# Designing a Minibinder against Calcineurin Subunit B

A lone tryptophan lies on one helix of the target, calcineurin subunit B from Tubulinosematidae, surrounded in the starting complex by side chains from two helices of a 64-residue minibinder. Every structure and outcome here was predicted by computer, and none has been tested experimentally.

Target sequence: MGNTTSDLTNDEIEDLTTWTTFTPKEIEVIFDRFNELDIRNNGYLSFTELMRLPEFHSNPLAPLFIREIERIVDYNNISFPHFLEILEIFSVRKDAKHRILFLFKVFDLNNENRLCKHVLRKIAFMIGSTDFYSVLKDYDLENKGYLNYKDFTKFYYNENVDEVLAFDYSKHIPKRKWLNFRELIRFLFGI

Starting binder: SNSDSQFPFADLLILGVRNGASAESLRRLYERMRRAGEVDDFRAVADSLDPDSEAYRILRDILA

Here is the predicted structure of the unmutated complex.
């Protein structure tokens, strides 16, 4: 679709296609978008440049999403393979377990592998809401006072969170649309 | 235009390791890294892996 010029070699596209779930066409479209974000034209995105994506710019939880991305890639700068690795988490072609873990760790503010009431309160405060997300609380079926990963997984599937968070990179992607984080926040918190 | 690699080969190597790349595909990447003078980068990635992992054994075998 359209007149796209790629600087990736055939070997690079083959390796990236083999080692991710993306097709060659998706990789080329994503590479063009990576280059649009790389304002300094140095082959890397800083986390400051990553924050310029609309999904982070308008997202009150952007610092938490960025924190978890930093933990996953464990690098100072985001190269194109890192960018693919980040986007692939949210791809419909990737197993949902990766998105569930990502989101759980975003909410796991104290790195305790559990989502307790005070953590959920802190998140609600950060987004400017006085309401708690009561649906999430109902998944503490054993009345532990917190949700563990298994409880969160049940919430994620039963509430169809993946229909909101997962992204289909094979479809036409509007120029400013990269991820569904804005839609996710709307879905989870009503804002 | 820039005819050189658009990103470090080491980052591509790490992506491959994390996604269970075959020994054959990793050996092909090694040959490209060797031709580019980046064997030290390949070795650094190998040294960073868990010595008990299959990925470590594969990369060390390629380096041998």

The tryptophan is the target's W19. Nearby lie its acidic D11, E12, D15 and E85, and a nonpolar patch of L8, L16, F80 and P81. Each trial mutated the best binder so far, called the working design. Mutations always refer to the binder.

## Trial 1: Q6Y+L12H+N19V

The binder's Q6 lay against the target's D7, L8 and F31, and its L12 against D15, L16 and W19. Its N19 touched target W19 and hydrogen-bonded to that residue's backbone. The variant came out behind in the prediction and was dropped. It had no reliable pose, so no mutation can be singled out, although valine cannot make asparagine's side-chain hydrogen bond.

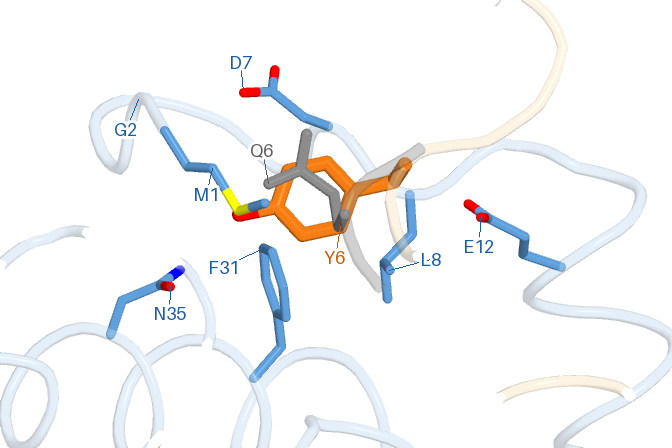
Q6Y near target D7, L8 and F31, with the old side chain gray, the new one orange and target residues blue. Dashes in these pictures mark polar contacts in a single prediction; only those that persist from model to model count as bonds in the text.

## Trial 2: Q6E+D11Y+L15V

Besides Q6, this trial changed the binder's D11, hydrogen-bonded to target S79 and H82, and its L15, resting on target W19, T20 and E85. The prediction put it far behind, with no trustworthy placement. An added acid near target D7 or a shorter side chain against W19 may have contributed.

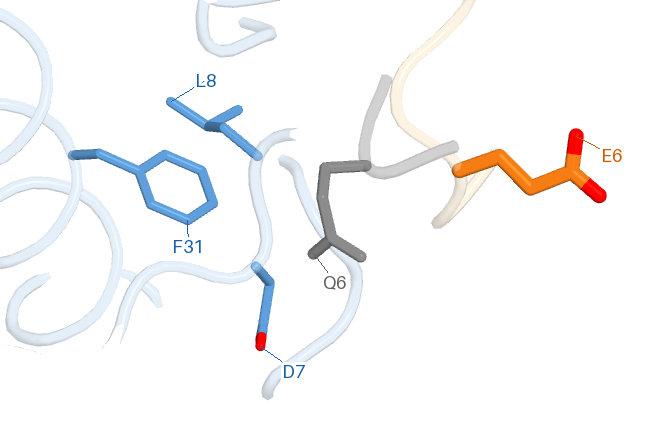
Q6E laid onto the earlier design's pose, beside target D7, L8 and F31.

## Trial 3: N19K

This time the binder's N19, with its hydrogen bond to the backbone of target W19, changed alone. Lysine came out ahead in the prediction, giving a new working design. It still lay against W19 and now formed a salt bridge with target E88, despite the like charge of target K94 nearby. Lysine probably suits this spot because its carbon chain can cover the tryptophan while its tip reaches an acid. Binder R32 also gained a salt bridge with target D11.

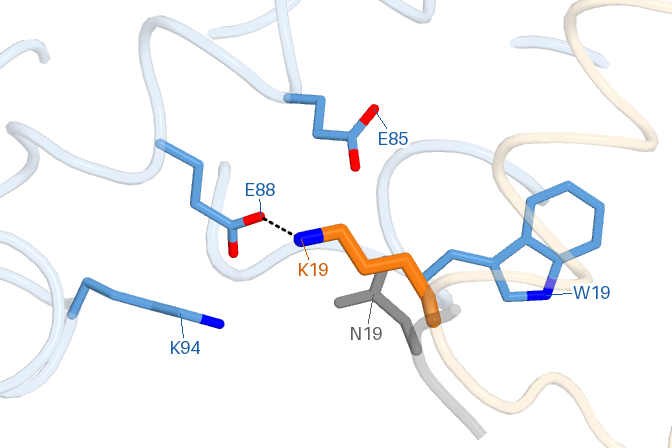
N19K among target W19, E85, E88 and K94.

## Trial 4: S5R+Q6R+D11E

In the working design, binder S5 hydrogen-bonded to target E12, Q6 touched target S6 and F31, and binder D11 hydrogen-bonded to target S79 and touched H82. Together the mutations came out ahead in the prediction and were kept.

R5 found no lasting partner. R6 retained the old packing, and added hydrogen bonds to target N35 and N41 and a salt bridge with D38. The binder's new E11 hydrogen-bonded to target Y44 as well as S79. Longer polar side chains plausibly reached more partners, but the credit cannot be divided.

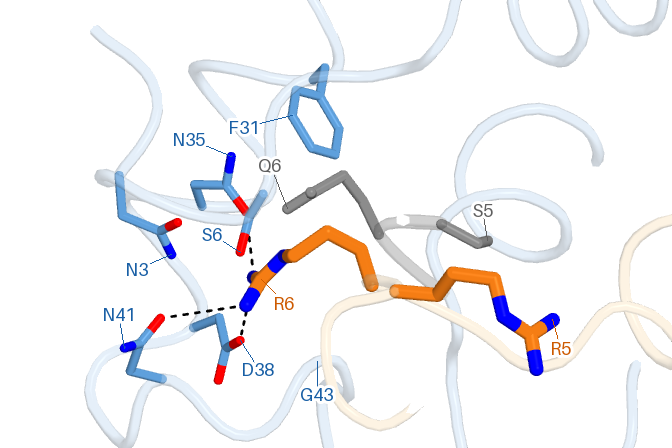
Q6R and S5R with target S6, F31, N35, D38 and N41.

## Trial 5: L12R

The binder's L12 sat against target L16 and W19. Arginine fell far behind in the prediction. It formed salt bridges with target D11 and D15, but it left L16, the binder shifted, and binder R6 lost its links to target N35 and D38. The new charge pairs apparently could not replace a well-fitted nonpolar contact.

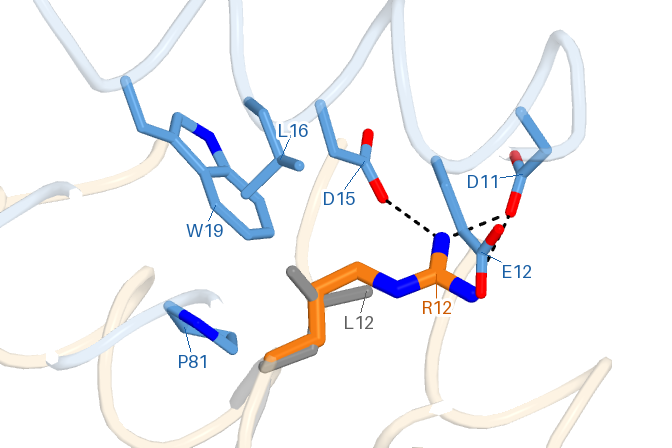
L12R near target D11, D15, L16 and W19.

## Trial 6: R32K

The binder's R32 leaned on target D11 and formed salt bridges with both D11 and D15. Lysine, though equally charged, came out far behind in the prediction. Both salt bridges survived, but the packing on D11 went, as did binder R6's links to target D38 and N41. Arginine's broad, flat tip may hold this acidic pair better, although the contacts hardly explain so large a drop.

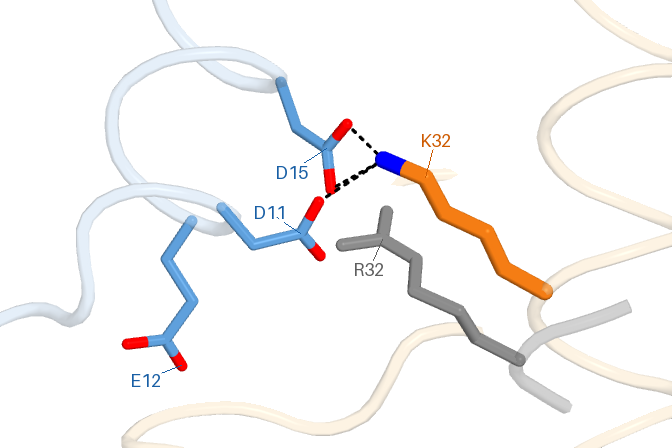
R32K beside target D11, E12 and D15.

## Trial 7: F7Y+K19L+S25N

Binder F7 nestled among target L8, E12, F80 and P81, while K19 paired with target E88 and S25 hydrogen-bonded to target W19. This combination landed far behind in the prediction, and its pose was uncertain. Leucine cannot form the salt bridge, and the larger residues at 7 and 25 may have crowded their sites.

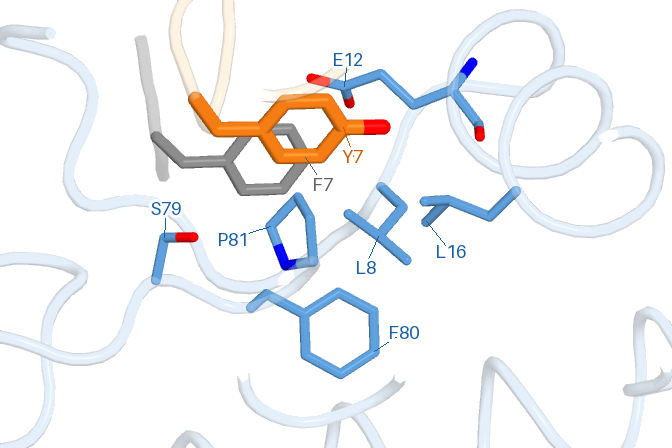
F7Y among target L8, E12, F80 and P81.

## Trial 8: R32F

An aromatic ring replaced the binder arginine that bridged target D11 and D15. The prediction left it far behind the working design, with no dependable pose. Phenylalanine offers neither charge nor hydrogen-bond donors, so it probably left both acids unpartnered.

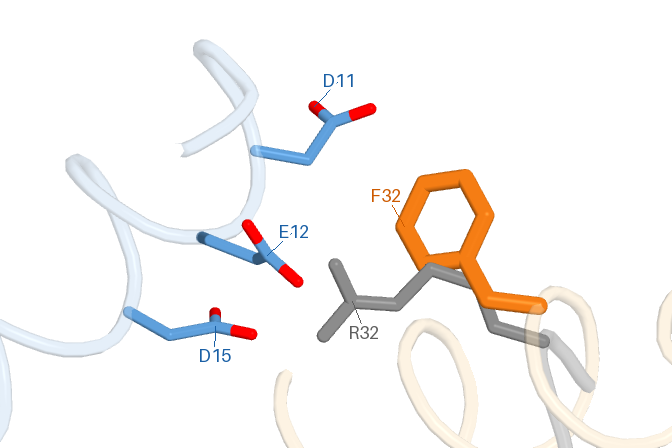
R32F near target D11, E12 and D15.

## Trial 9: R18M

The binder's R18 formed a salt bridge with target E85 and a hydrogen bond to the backbone of target I72. With methionine, the design came out far behind in the prediction. The new side chain only grazed E85. Methionine is long and flexible but neutral, which suggests that this position needs its positive tip.

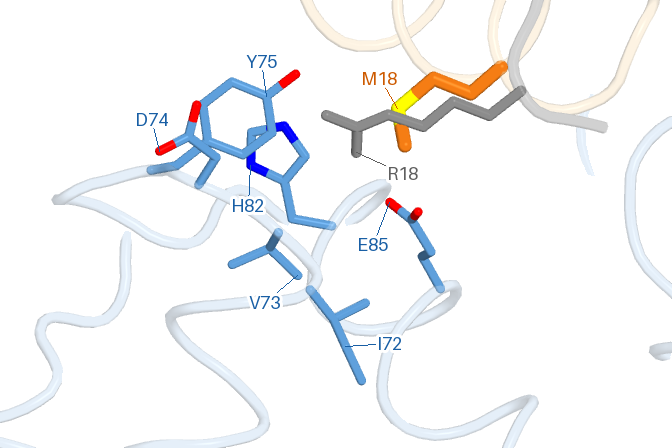
R18M near target I72 and E85.

## Trial 10: D4E+E11Q+R28E

Binder D4 had no regular partner, E11 hydrogen-bonded to target Y44 and S79, and R28 just brushed target E14. The result was far behind in the prediction. Q11 kept S79 but traded Y44 for H82, neither new glutamate made a lasting contact, and binder R6 lost target N35, D38 and N41. Each mutation might matter, and the charge reversal at 28, near an acidic helix, is one plausible cost.

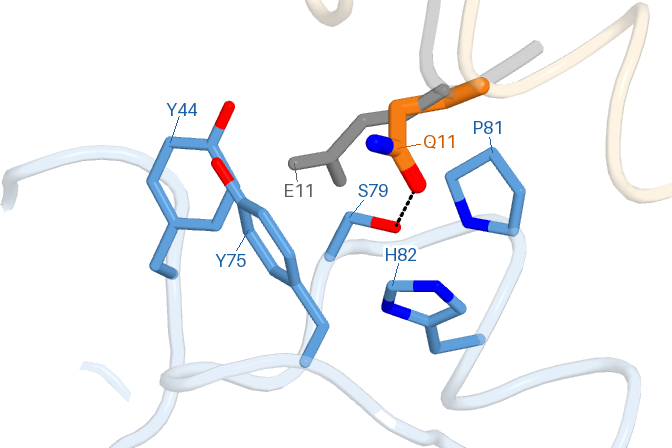
E11Q with target Y44, S79 and H82.

## Trial 11: F7K

The ring of binder F7 lay among target L8, E12, F80 and P81. Lysine came out behind in the prediction. It left that patch and only skimmed target Y44, while the neighboring binder residues rearranged toward Y44 and Y75. The phenyl ring probably anchors this loop by burying nonpolar surface, a job that suits a charged side chain poorly.

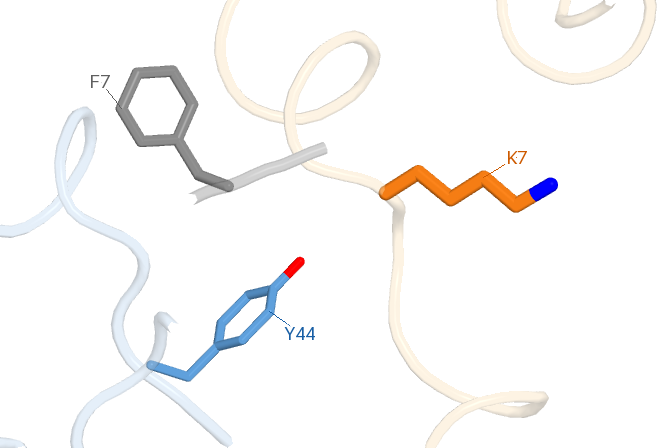
F7K near target Y44, with the old binder laid onto the new pose.

## Trial 12: D4G+P8S+R18K

Binder D4 had no lasting contact, P8 scarcely reached target Y44, and R18 engaged target E85 and the I72 backbone. This set came out ahead in the prediction and became the working design.

K18 gave up I72 but kept the E85 salt bridge, which fits a need for positive charge there. G4 made a backbone-to-backbone hydrogen bond with target G43, and S8 had no steady partner. Binder S1 and R5 gained hydrogen bonds to target D7 and N41, respectively, while R6 left target F31 and N35 and paired with E12. Glycine and the loss of proline may have freed the loop to settle differently, but no mutation was tested alone.

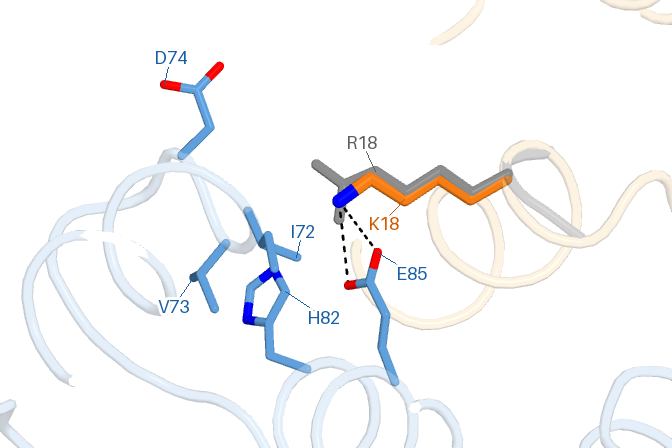
R18K near target I72, H82 and E85.

## Trial 13: R32Q

Binder R32 still bridged target D11 and D15. Glutamine finished far behind in the prediction. It hardly reached D11, the binder moved, and the hydrogen bonds of binder S1, G4 and R5 disappeared. A shorter, neutral side chain seems unable to hold the acidic pair, with effects reaching the distant loop.

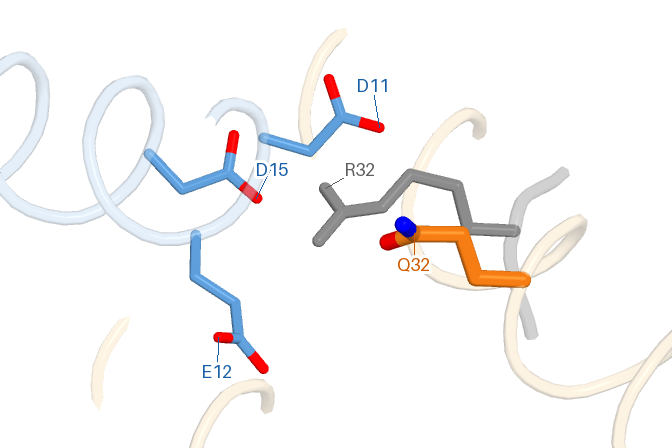
R32Q beside target D11, E12 and D15.

## Trial 14: F7Y+K19M+R32V

These mutations replaced the binder ring against target F80 and P81, the lysine paired with target E88, and the arginine paired with target D11 and D15. The variant came out far behind in the prediction and could not be placed reliably. Losing both positive charges is a likely cause, so this says little about tyrosine at 7.

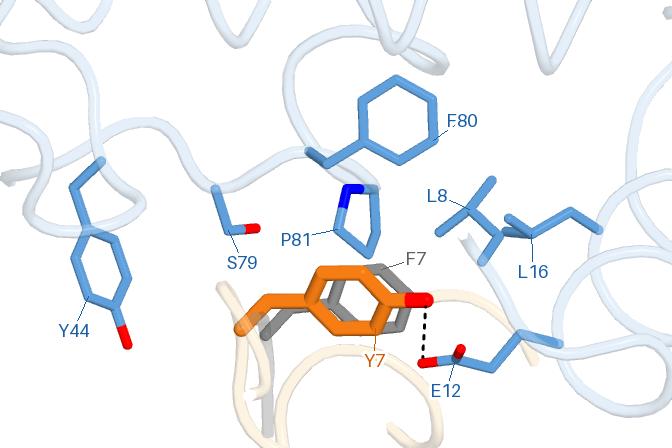
F7Y with target L8, L16, F80 and P81.

## Trial 15: F7D+S25A+R32K

Binder F7 covered the nonpolar patch, S25 hydrogen-bonded to target W19, and R32 held target D11 and D15. In the prediction, the variant trailed far behind. The pose moved, leaving binder D7 only a glancing contact with target Y44, and A25 could not make serine's hydrogen bond. K32 kept target D11 but swapped D15 for E12 and T9. Several anchors were probably weakened at once.

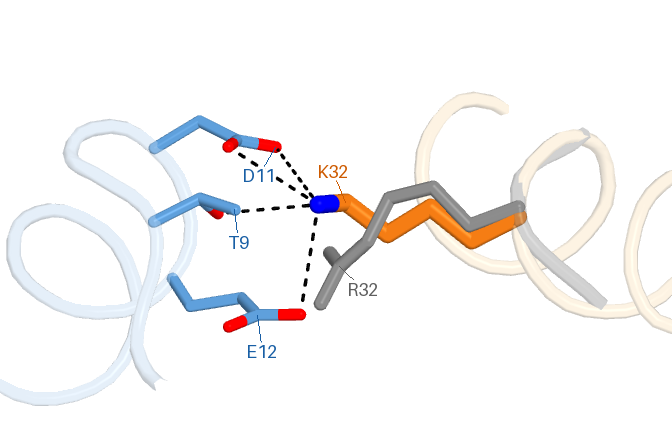
R32K near target T9, D11 and E12, with the old binder laid onto the new pose.

## Trial 16: R6G+L12E+K18R

Binder R6 paired with target E12, L12 rested on target L16 and W19, and K18 paired with target E85. The trio came out far behind in the prediction. R18 regained I72 and kept E85, but G6 lost the salt bridge. The new glutamate at 12 left L16 and sat near the target's E12 and D15, where repulsion is a likely cost. As with arginine, a charge there displaced a nonpolar contact.

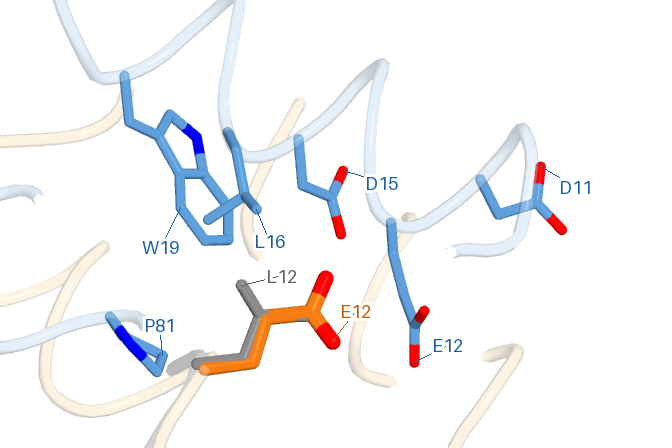
L12E among target E12, D15, L16 and W19.

## Trial 17: E11K+K18R+R32E

Binder E11 now hydrogen-bonded to target Y44 and Y75, K18 paired with target E85, and R32 with target D11 and D15. The prediction placed this variant far behind, without a credible pose. Arginine at 18 had been tolerated earlier, so the charge reversals are likelier causes, especially a glutamate facing the two aspartates.

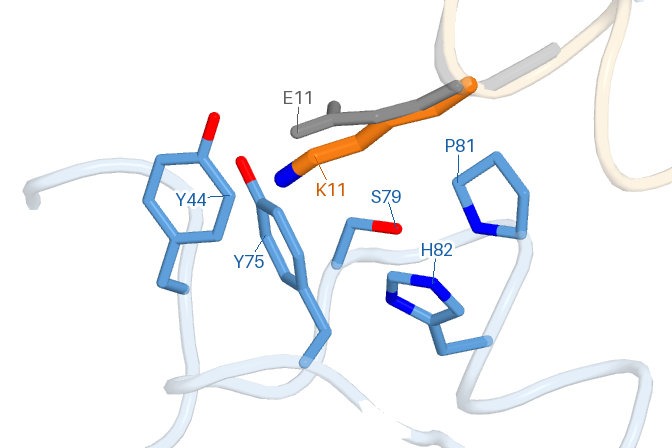
E11K laid onto the earlier design's pose, near target Y44, Y75 and S79.

## What the target wants from a binder

The best design came from trial 12 and carried D4G+S5R+Q6R+P8S+D11E+R18K+N19K. It came out far ahead of the start in the prediction, with a confidently modelled interface.

Final binder: SNSGRRFSFAELLILGVKKGASAESLRRLYERMRRAGEVDDFRAVADSLDPDSEAYRILRDILA

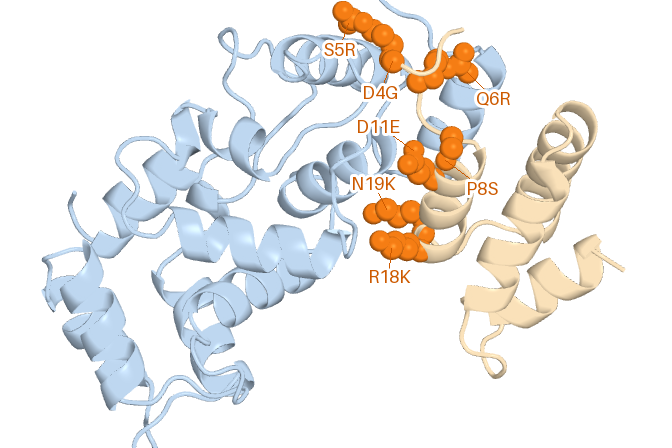
The final complex, with the target pale blue, the binder pale orange and side chains that differ from the start as orange spheres.

The predictions favor a nonpolar center edged with positive charges. Binder F7 belongs against target L8, F80 and P81, and L12 against target L16 and W19. Binder L15, A21 and the hydrogen-bonding S25 also surround the tryptophan, though none was tested alone.

Around this center, the predictions favor arginine specifically at 32 for target D11 and D15, lysine or arginine at 18 for target E85, and lysine at 19 for target W19 and E88. With less certainty, they favor glutamate at 11 for target Y44 and Y75, and a flexible N-terminal loop carrying arginines.

They argue against charges at 7 or 12, neutral replacements at 18, and any of the substitutions tried at 32. On this acidic target, an extra salt bridge appears worthwhile only when the packing beside it survives.